The surface that this binder covers on the co-chaperonin GroES is made of an extended stretch near the N-terminus, the helix that follows it and a second helix from much later in the chain, with loops and the C-terminal end around the rim. The binder is a helical minibinder of 63 residues. All structures and binding effects described here are computed predictions, and none has been measured.

Target sequence: MNYSMTFISPLVAEKFNQELPGCPTENRVLILSPKEVNQTKSGLIIPEQVKEGVPRKGVVVKSGEITEEYKTYRELVAVGRIVTYGLYAGKELEFETDKLSPALKQLLEKNVLTVLSMNEVVYSEPNN

Starting binder: PSSYIEKYKEYIKEYEKGNLKDYQLLILLSSLGQDVLKSGDDSEEAKAFLEKLIKVIREVDSQ

On the binder's second helix, Y23, L26 and I27 rest against the target's helices, while S31, Q34 and D35 make polar contacts with target K110 and N111. Binder S30 and L37 surround target F7, together with L50, L53, I54 and I57 from the third helix. Further along, binder R58 reaches target N128, and D61 meets target S9 and L11. Each mutant is built on the working design, meaning the best so far, and is judged against it.

Per the model, S30->W + L50->W probably lowers affinity for the target sharply. Both original side chains touch target F7, and the mutant has no reliable bound structure. Two indole rings may be too much for the space around that phenylalanine, although their effects cannot be separated. The starting binder remains the working design.

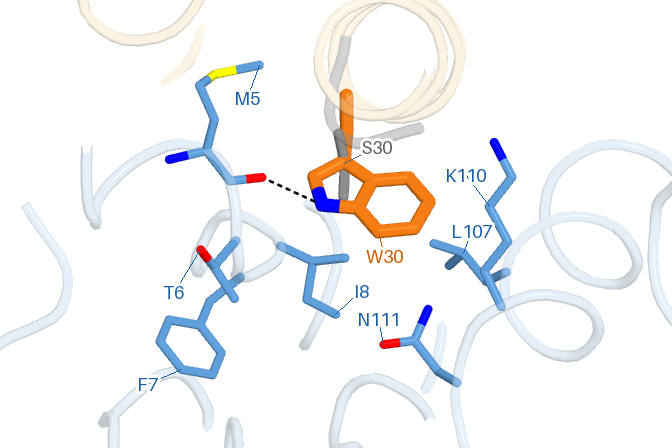
S30->W beside target F7, I8 and L107, with the old side chain in gray, the new one in orange and target residues in blue. Throughout, dashed lines are the polar contacts of just the one model drawn; the description keeps to bonds found in a majority of the models.

Versus the working design, S31->V + D42->E is predicted to bind better. Binder S31 hydrogen-bonds to target K110, whereas valine leans against both L107 and K110. A small hydrophobic group plausibly suits a leucine and the carbon stem of a lysine. Binder position 42, in a loop, only grazes target K41 with either acid. Binder Q34 and K38 also gain hydrogen bonds to the target backbone, at T6 and K35 respectively. Both mutations are carried forward.

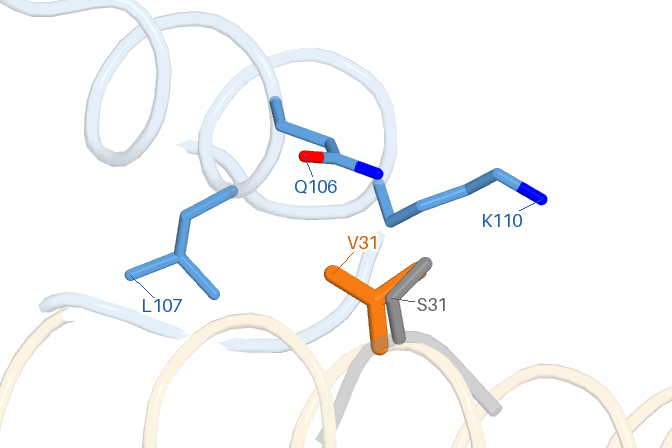
S31->V with target Q106, L107 and K110.

Upon L26->I + D61->E, the complex is expected to form much less readily. Binder L26 lies against target L11 and V12, and D61 hydrogen-bonds to target S9 and the backbone of L11. The mutant cannot be placed with confidence. These mutations look conservative, but moving a branch point or lengthening an acid by one carbon could spoil a close fit. Neither is kept.

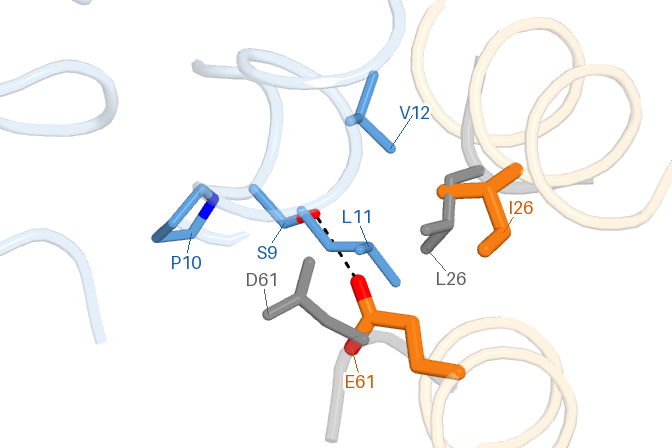
L26->I + D61->E with target S9, P10, L11 and V12.

With Y23->F + Q24->M, the modelled binder appears to hold the target far less tightly, and the pair is dropped. Binder Y23 contacts target L11 and K15, while Q24 only brushes target A103. Both mutations remove polar groups, but without a dependable structure for the mutant, the size of the loss is unexplained.

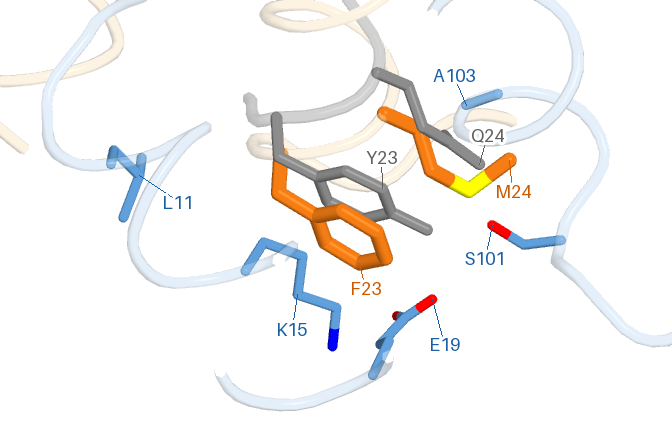
Y23->F + Q24->M with target L11, K15, S101 and A103.

In comparison to the working design, the binder carrying L26->M + L28->F shows a large loss of predicted affinity. Methionine still meets target L11 and V12, and phenylalanine settles on target A103 and Q106, where L28 hardly reaches Q106. However, binder D61 loses its hydrogen bond to target S9, which may matter more than the added contact. The working design stays.

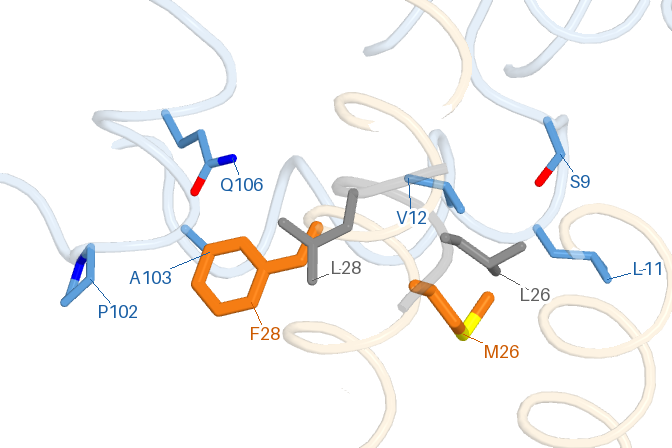
L26->M + L28->F with target L11, V12, A103 and Q106.

Per the model, S30->T + L50->K probably leaves affinity about where it is. Threonine keeps serine's hydrogen bond to the backbone of target F7 and also reaches target I8 and L107. Lysine touches F7 as leucine does, presumably through its methylene chain. Either both mutations are tolerated or their effects cancel, and they are not adopted.

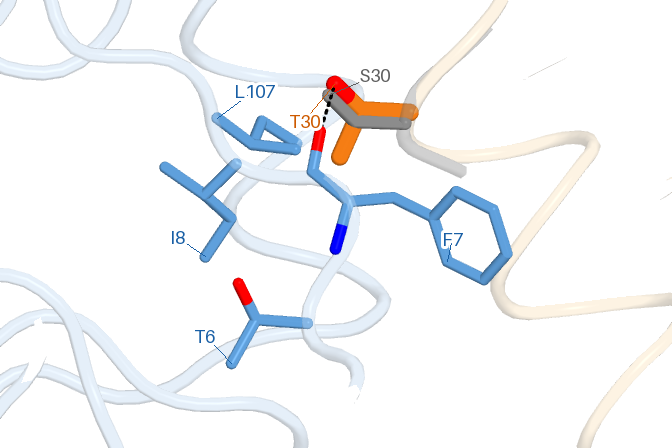
S30->T with target T6, F7, I8 and L107.

Versus the working design, S39->V + E51->M is computed to bind worse and is set aside. Neither original residue has a lasting target contact, nor does the valine, though the methionine finds target M1. Binder L37 and L50 gain contact with target Y3, while K38 loses its hydrogen bond to the backbone of target K35. The extra contacts near the chain end may not repay that bond.

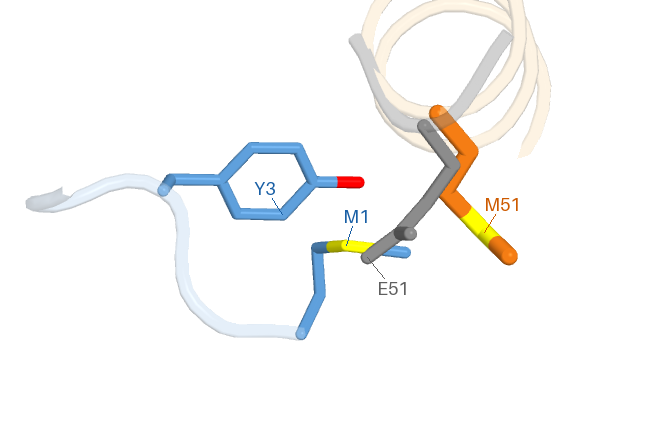
E51->M with target M1 and Y3.

Upon L26->A + L50->K, the complex is predicted to form far less readily. Alanine only skims target L11 and V12, which leucine covers. Lysine again touches target F7, and binder K38 loses its bond to the target K35 backbone. Since L50->K also occurs in a neutral mutant, suspicion falls mainly on the shortened side chain at 26. The pair is discarded.

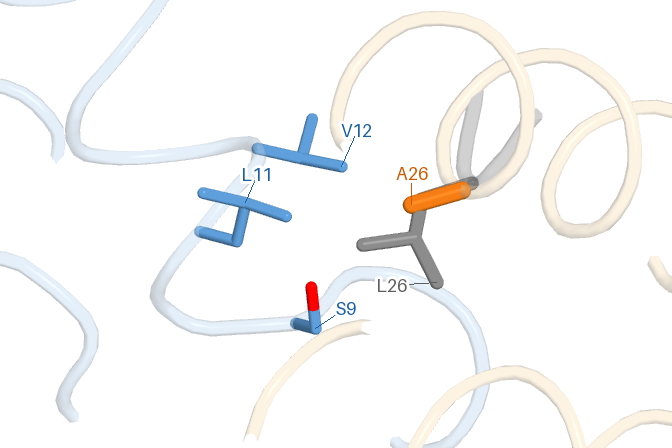
L26->A with target S9, L11 and V12.

With S30->L + Q34->Y, the binder is expected to grip the target much less tightly, and no trustworthy complex emerges. Binder S30 hydrogen-bonds to the backbone of target F7, and Q34 to target N111 and the backbone of T6. Leucine has no hydroxyl, and tyrosine cannot copy the geometry of an amide, so both anchors may be lost. The working design is unchanged.

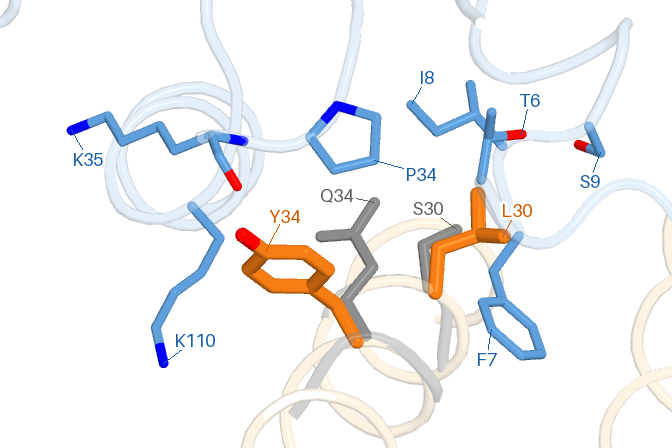
S30->L + Q34->Y, laid onto the earlier design's pose, with target T6, F7, P34 and K110.

Compared with the working design, the binder carrying I54->W + R58->H shows a gain in predicted affinity. Tryptophan keeps the contact with target F7 and offers it a broad aromatic surface. Binder R58 touches target Y3 and bonds to the N128 backbone, whereas histidine hydrogen-bonds to target N127 and rests on both N127 and N128. Binder D61 also draws against target L11. Either mutation could be responsible, and both join the working design.

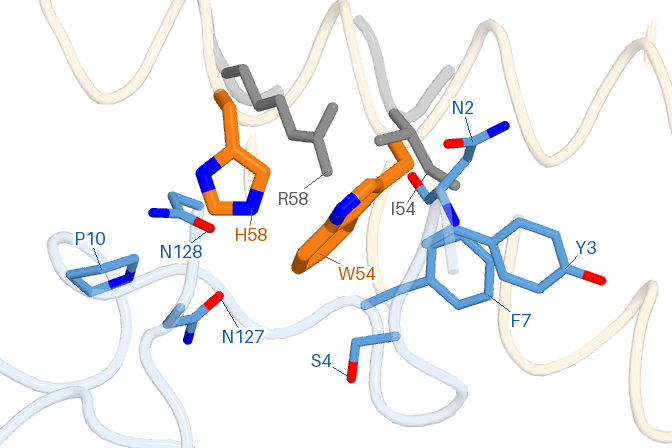
I54->W + R58->H with target Y3, F7, N127 and N128.

Per the model, Q34->F + W54->V probably reduces affinity greatly, leaving no credible binding arrangement. Phenylalanine cannot make glutamine's hydrogen bonds to target T6 and N111, and valine has much less surface than tryptophan to offer target F7. Both could contribute, and neither is retained.

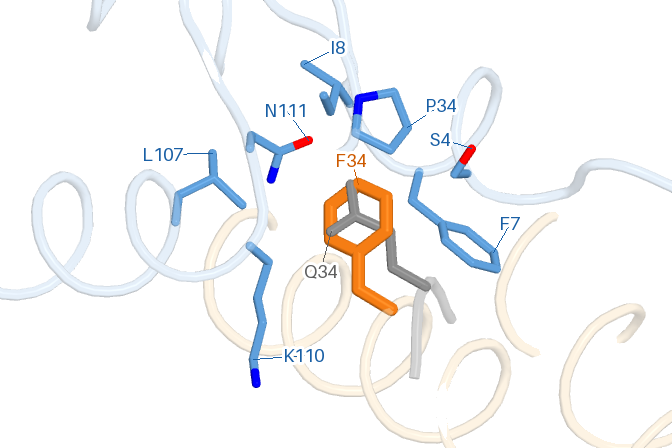
Q34->F with target F7, P34, K110 and N111.

Versus the working design, Y23->W + E51->Y is predicted to bind worse. Tryptophan keeps tyrosine's contact with target K15 and adds L11 and S101, while binder position 51 trades a glancing touch on target Y3 for one on M1. Meanwhile binder W54 parts from target F7. This suggests a gain at the edge paid for at the centre, and the mutant is left behind.

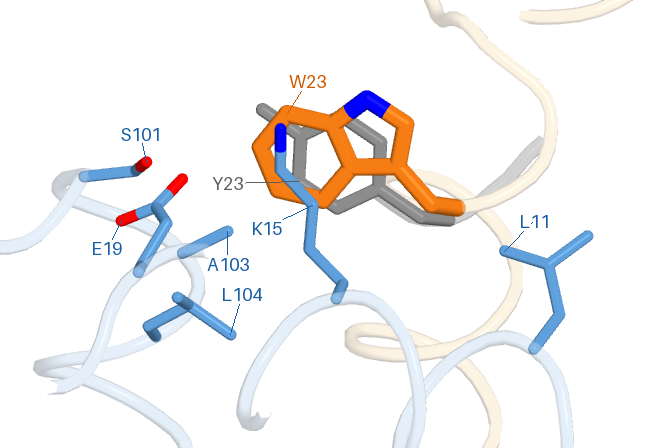
Y23->W with target L11, K15 and S101.

Upon I27->V + D61->M, the modelled complex forms much less readily, so the working design stands. Valine keeps target V12, A103 and L107 but no longer reaches L104. Methionine lies along target S9, P10 and L11 as aspartate does, without the hydrogen bonds to S9 and the L11 backbone. Binder H58 also shifts its contacts from target N127 toward N128. The missing aspartate bonds are a likely cause, though this pair alone cannot show it.

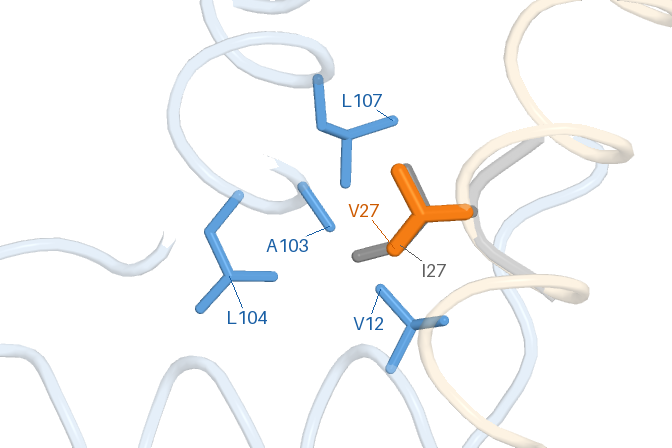
I27->V with target V12, A103, L104 and L107.

With I27->S + Q34->D, the binder appears in the prediction to bind far less tightly, and its placement is uncertain. Serine would leave the hydrophobic patch of target V12, A103, L104 and L107 poorly covered. Aspartate is shorter than glutamine and has no side-chain hydrogen-bond donor, so it is unlikely to bridge target T6 and N111. Both are rejected.

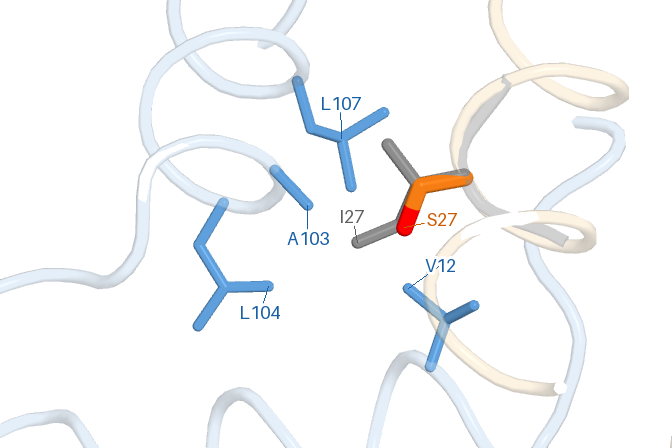
I27->S, laid onto the earlier design's pose, with target V12, A103, L104 and L107.

Relative to the working design, the binder carrying Q34->Y + S39->D shows a steep loss of computed affinity and is not kept. Tyrosine sits against target P34 and K110 and bonds to the K35 backbone, giving up glutamine's bonds to T6 and N111. Binder position 39 still has no stable partner. Elsewhere binder V31 and E51 gain contacts, while K38 loses its bond to target K35 and H58 no longer rests on target N127. The result again points to a need for glutamine at 34.

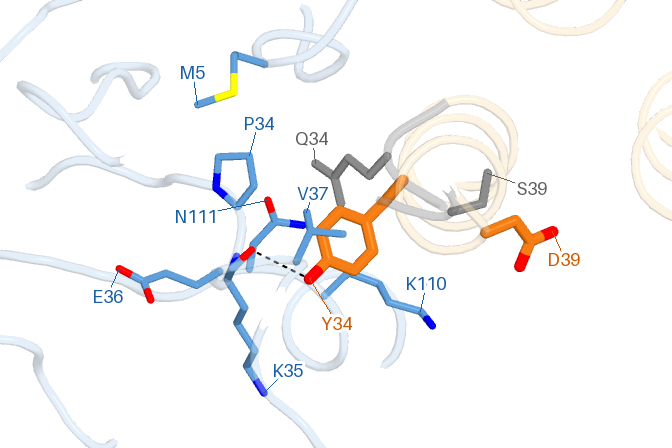
Q34->Y + S39->D with target P34, K35, K110 and N111.

Per the model, I27->V + K38->R probably boosts affinity, and this mutant becomes the working design. Valine again covers target V12, A103 and L107 without L104. Arginine keeps lysine's contact with target V37 and its bond to the K110 backbone, drops the bond to K35, and lies alongside K110 despite their like charges. Binder Y23 gains target S101 and A103, while V31 loses target L107. These mixed changes do not clearly explain the gain. They do suggest that D61->M, more than the valine, drives the earlier loss with I27->V + D61->M.

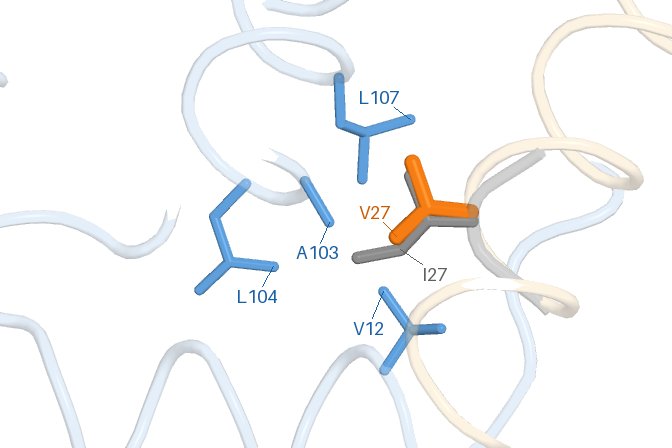
I27->V among target V12, A103, L104 and L107.

Versus the working design, L26->M + D61->H is expected to bind far worse. Methionine retains target L11 and V12, but histidine touches only L11 and makes neither of aspartate's hydrogen bonds. The binder shifts on the target: its Q24 and L28 move onto target A103, and V27 leaves target V12. This fits a role for D61 in holding the binder in register. The mutations are dropped.

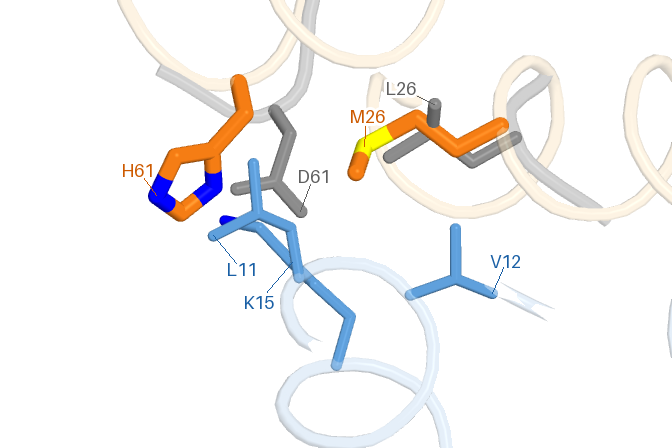
L26->M + D61->H, with the old binder laid onto the new pose, beside target L11, V12 and K15.

Upon R38->E + W54->I, the complex is predicted to form less readily. Glutamate makes a salt bridge with target K110 but gives up arginine's backbone bond there and its contact with V37. Isoleucine touches target M5 and F7, where tryptophan spans Y3, S4 and F7. Binder Q34 also loses its bond to target T6. Matching charges apparently does not offset these losses, so R38 and W54 stay.

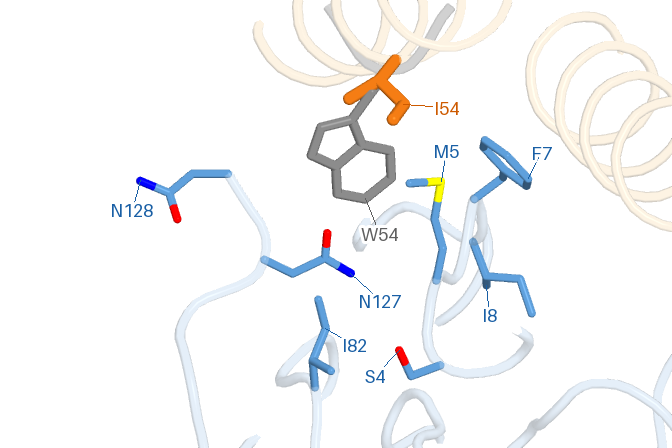
W54->I with target S4, M5, F7 and I8.

With Y23->F + K47->E, the modelled binder appears to bind less tightly, and neither mutation is taken up. Phenylalanine keeps target K15 and A103, leaves S101 and adds L11, V12 and L104. Glutamate rests on target Y3, which lysine scarcely meets. However, binder L26 and V27 both lose target V12, and D61 loses target P10. The ring may gain its hydrophobic contacts at its neighbours' expense.

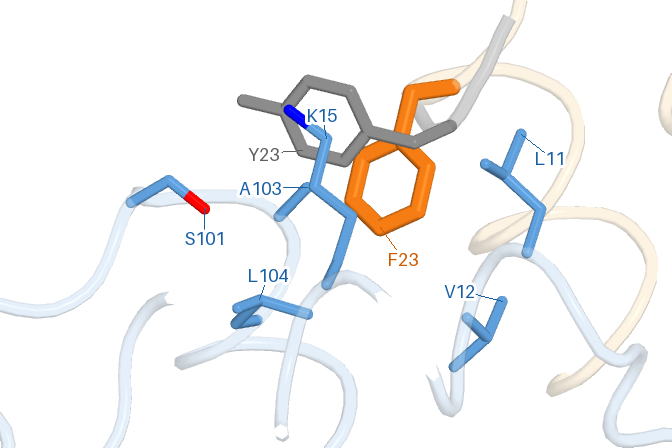
Y23->F with target L11, V12, K15, A103 and L104.

The best design overall carries I27->V + S31->V + K38->R + D42->E + I54->W + R58->H. It is predicted to bind far better than the starting binder, and its interface is modelled with confidence.

Final binder: PSSYIEKYKEYIKEYEKGNLKDYQLLVLLSVLGQDVLRSGDESEEAKAFLEKLWKVIHEVDSQ

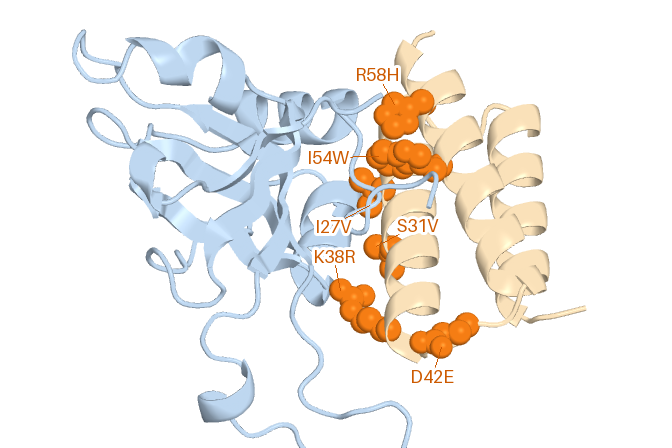
The whole final complex, with the target in pale blue, the binder in pale orange and side chains that differ from the start as orange spheres.

Because the mutations come in pairs, what this target wants at any one position is an inference. The predictions favor a hydrophobic enclosure for target F7, built from binder L37, L50, L53, W54 and I57. Beside it, binder position 30 suits a small hydroxyl side chain that can bond to the F7 backbone. Against the target's helices, they favor tyrosine at binder position 23, leucine at 26, a branched hydrophobic residue at 27 and valine at 31.

They also favor polar anchors that reach the target's backbone: binder Q34 between target T6 and N111, and binder D61 at target S9 and L11. Binder D35 and R38 at target K110, and binder H58 at the target's C-terminus, complete the rim. Every mutant that replaces binder L26, Q34 or D61 is predicted to bind far worse, so these are best left alone. The predictions likewise argue against bulk at binder position 30, a polar residue at 27, and extra contacts at the edge that cost a backbone hydrogen bond or loosen the hold on target F7 and V12.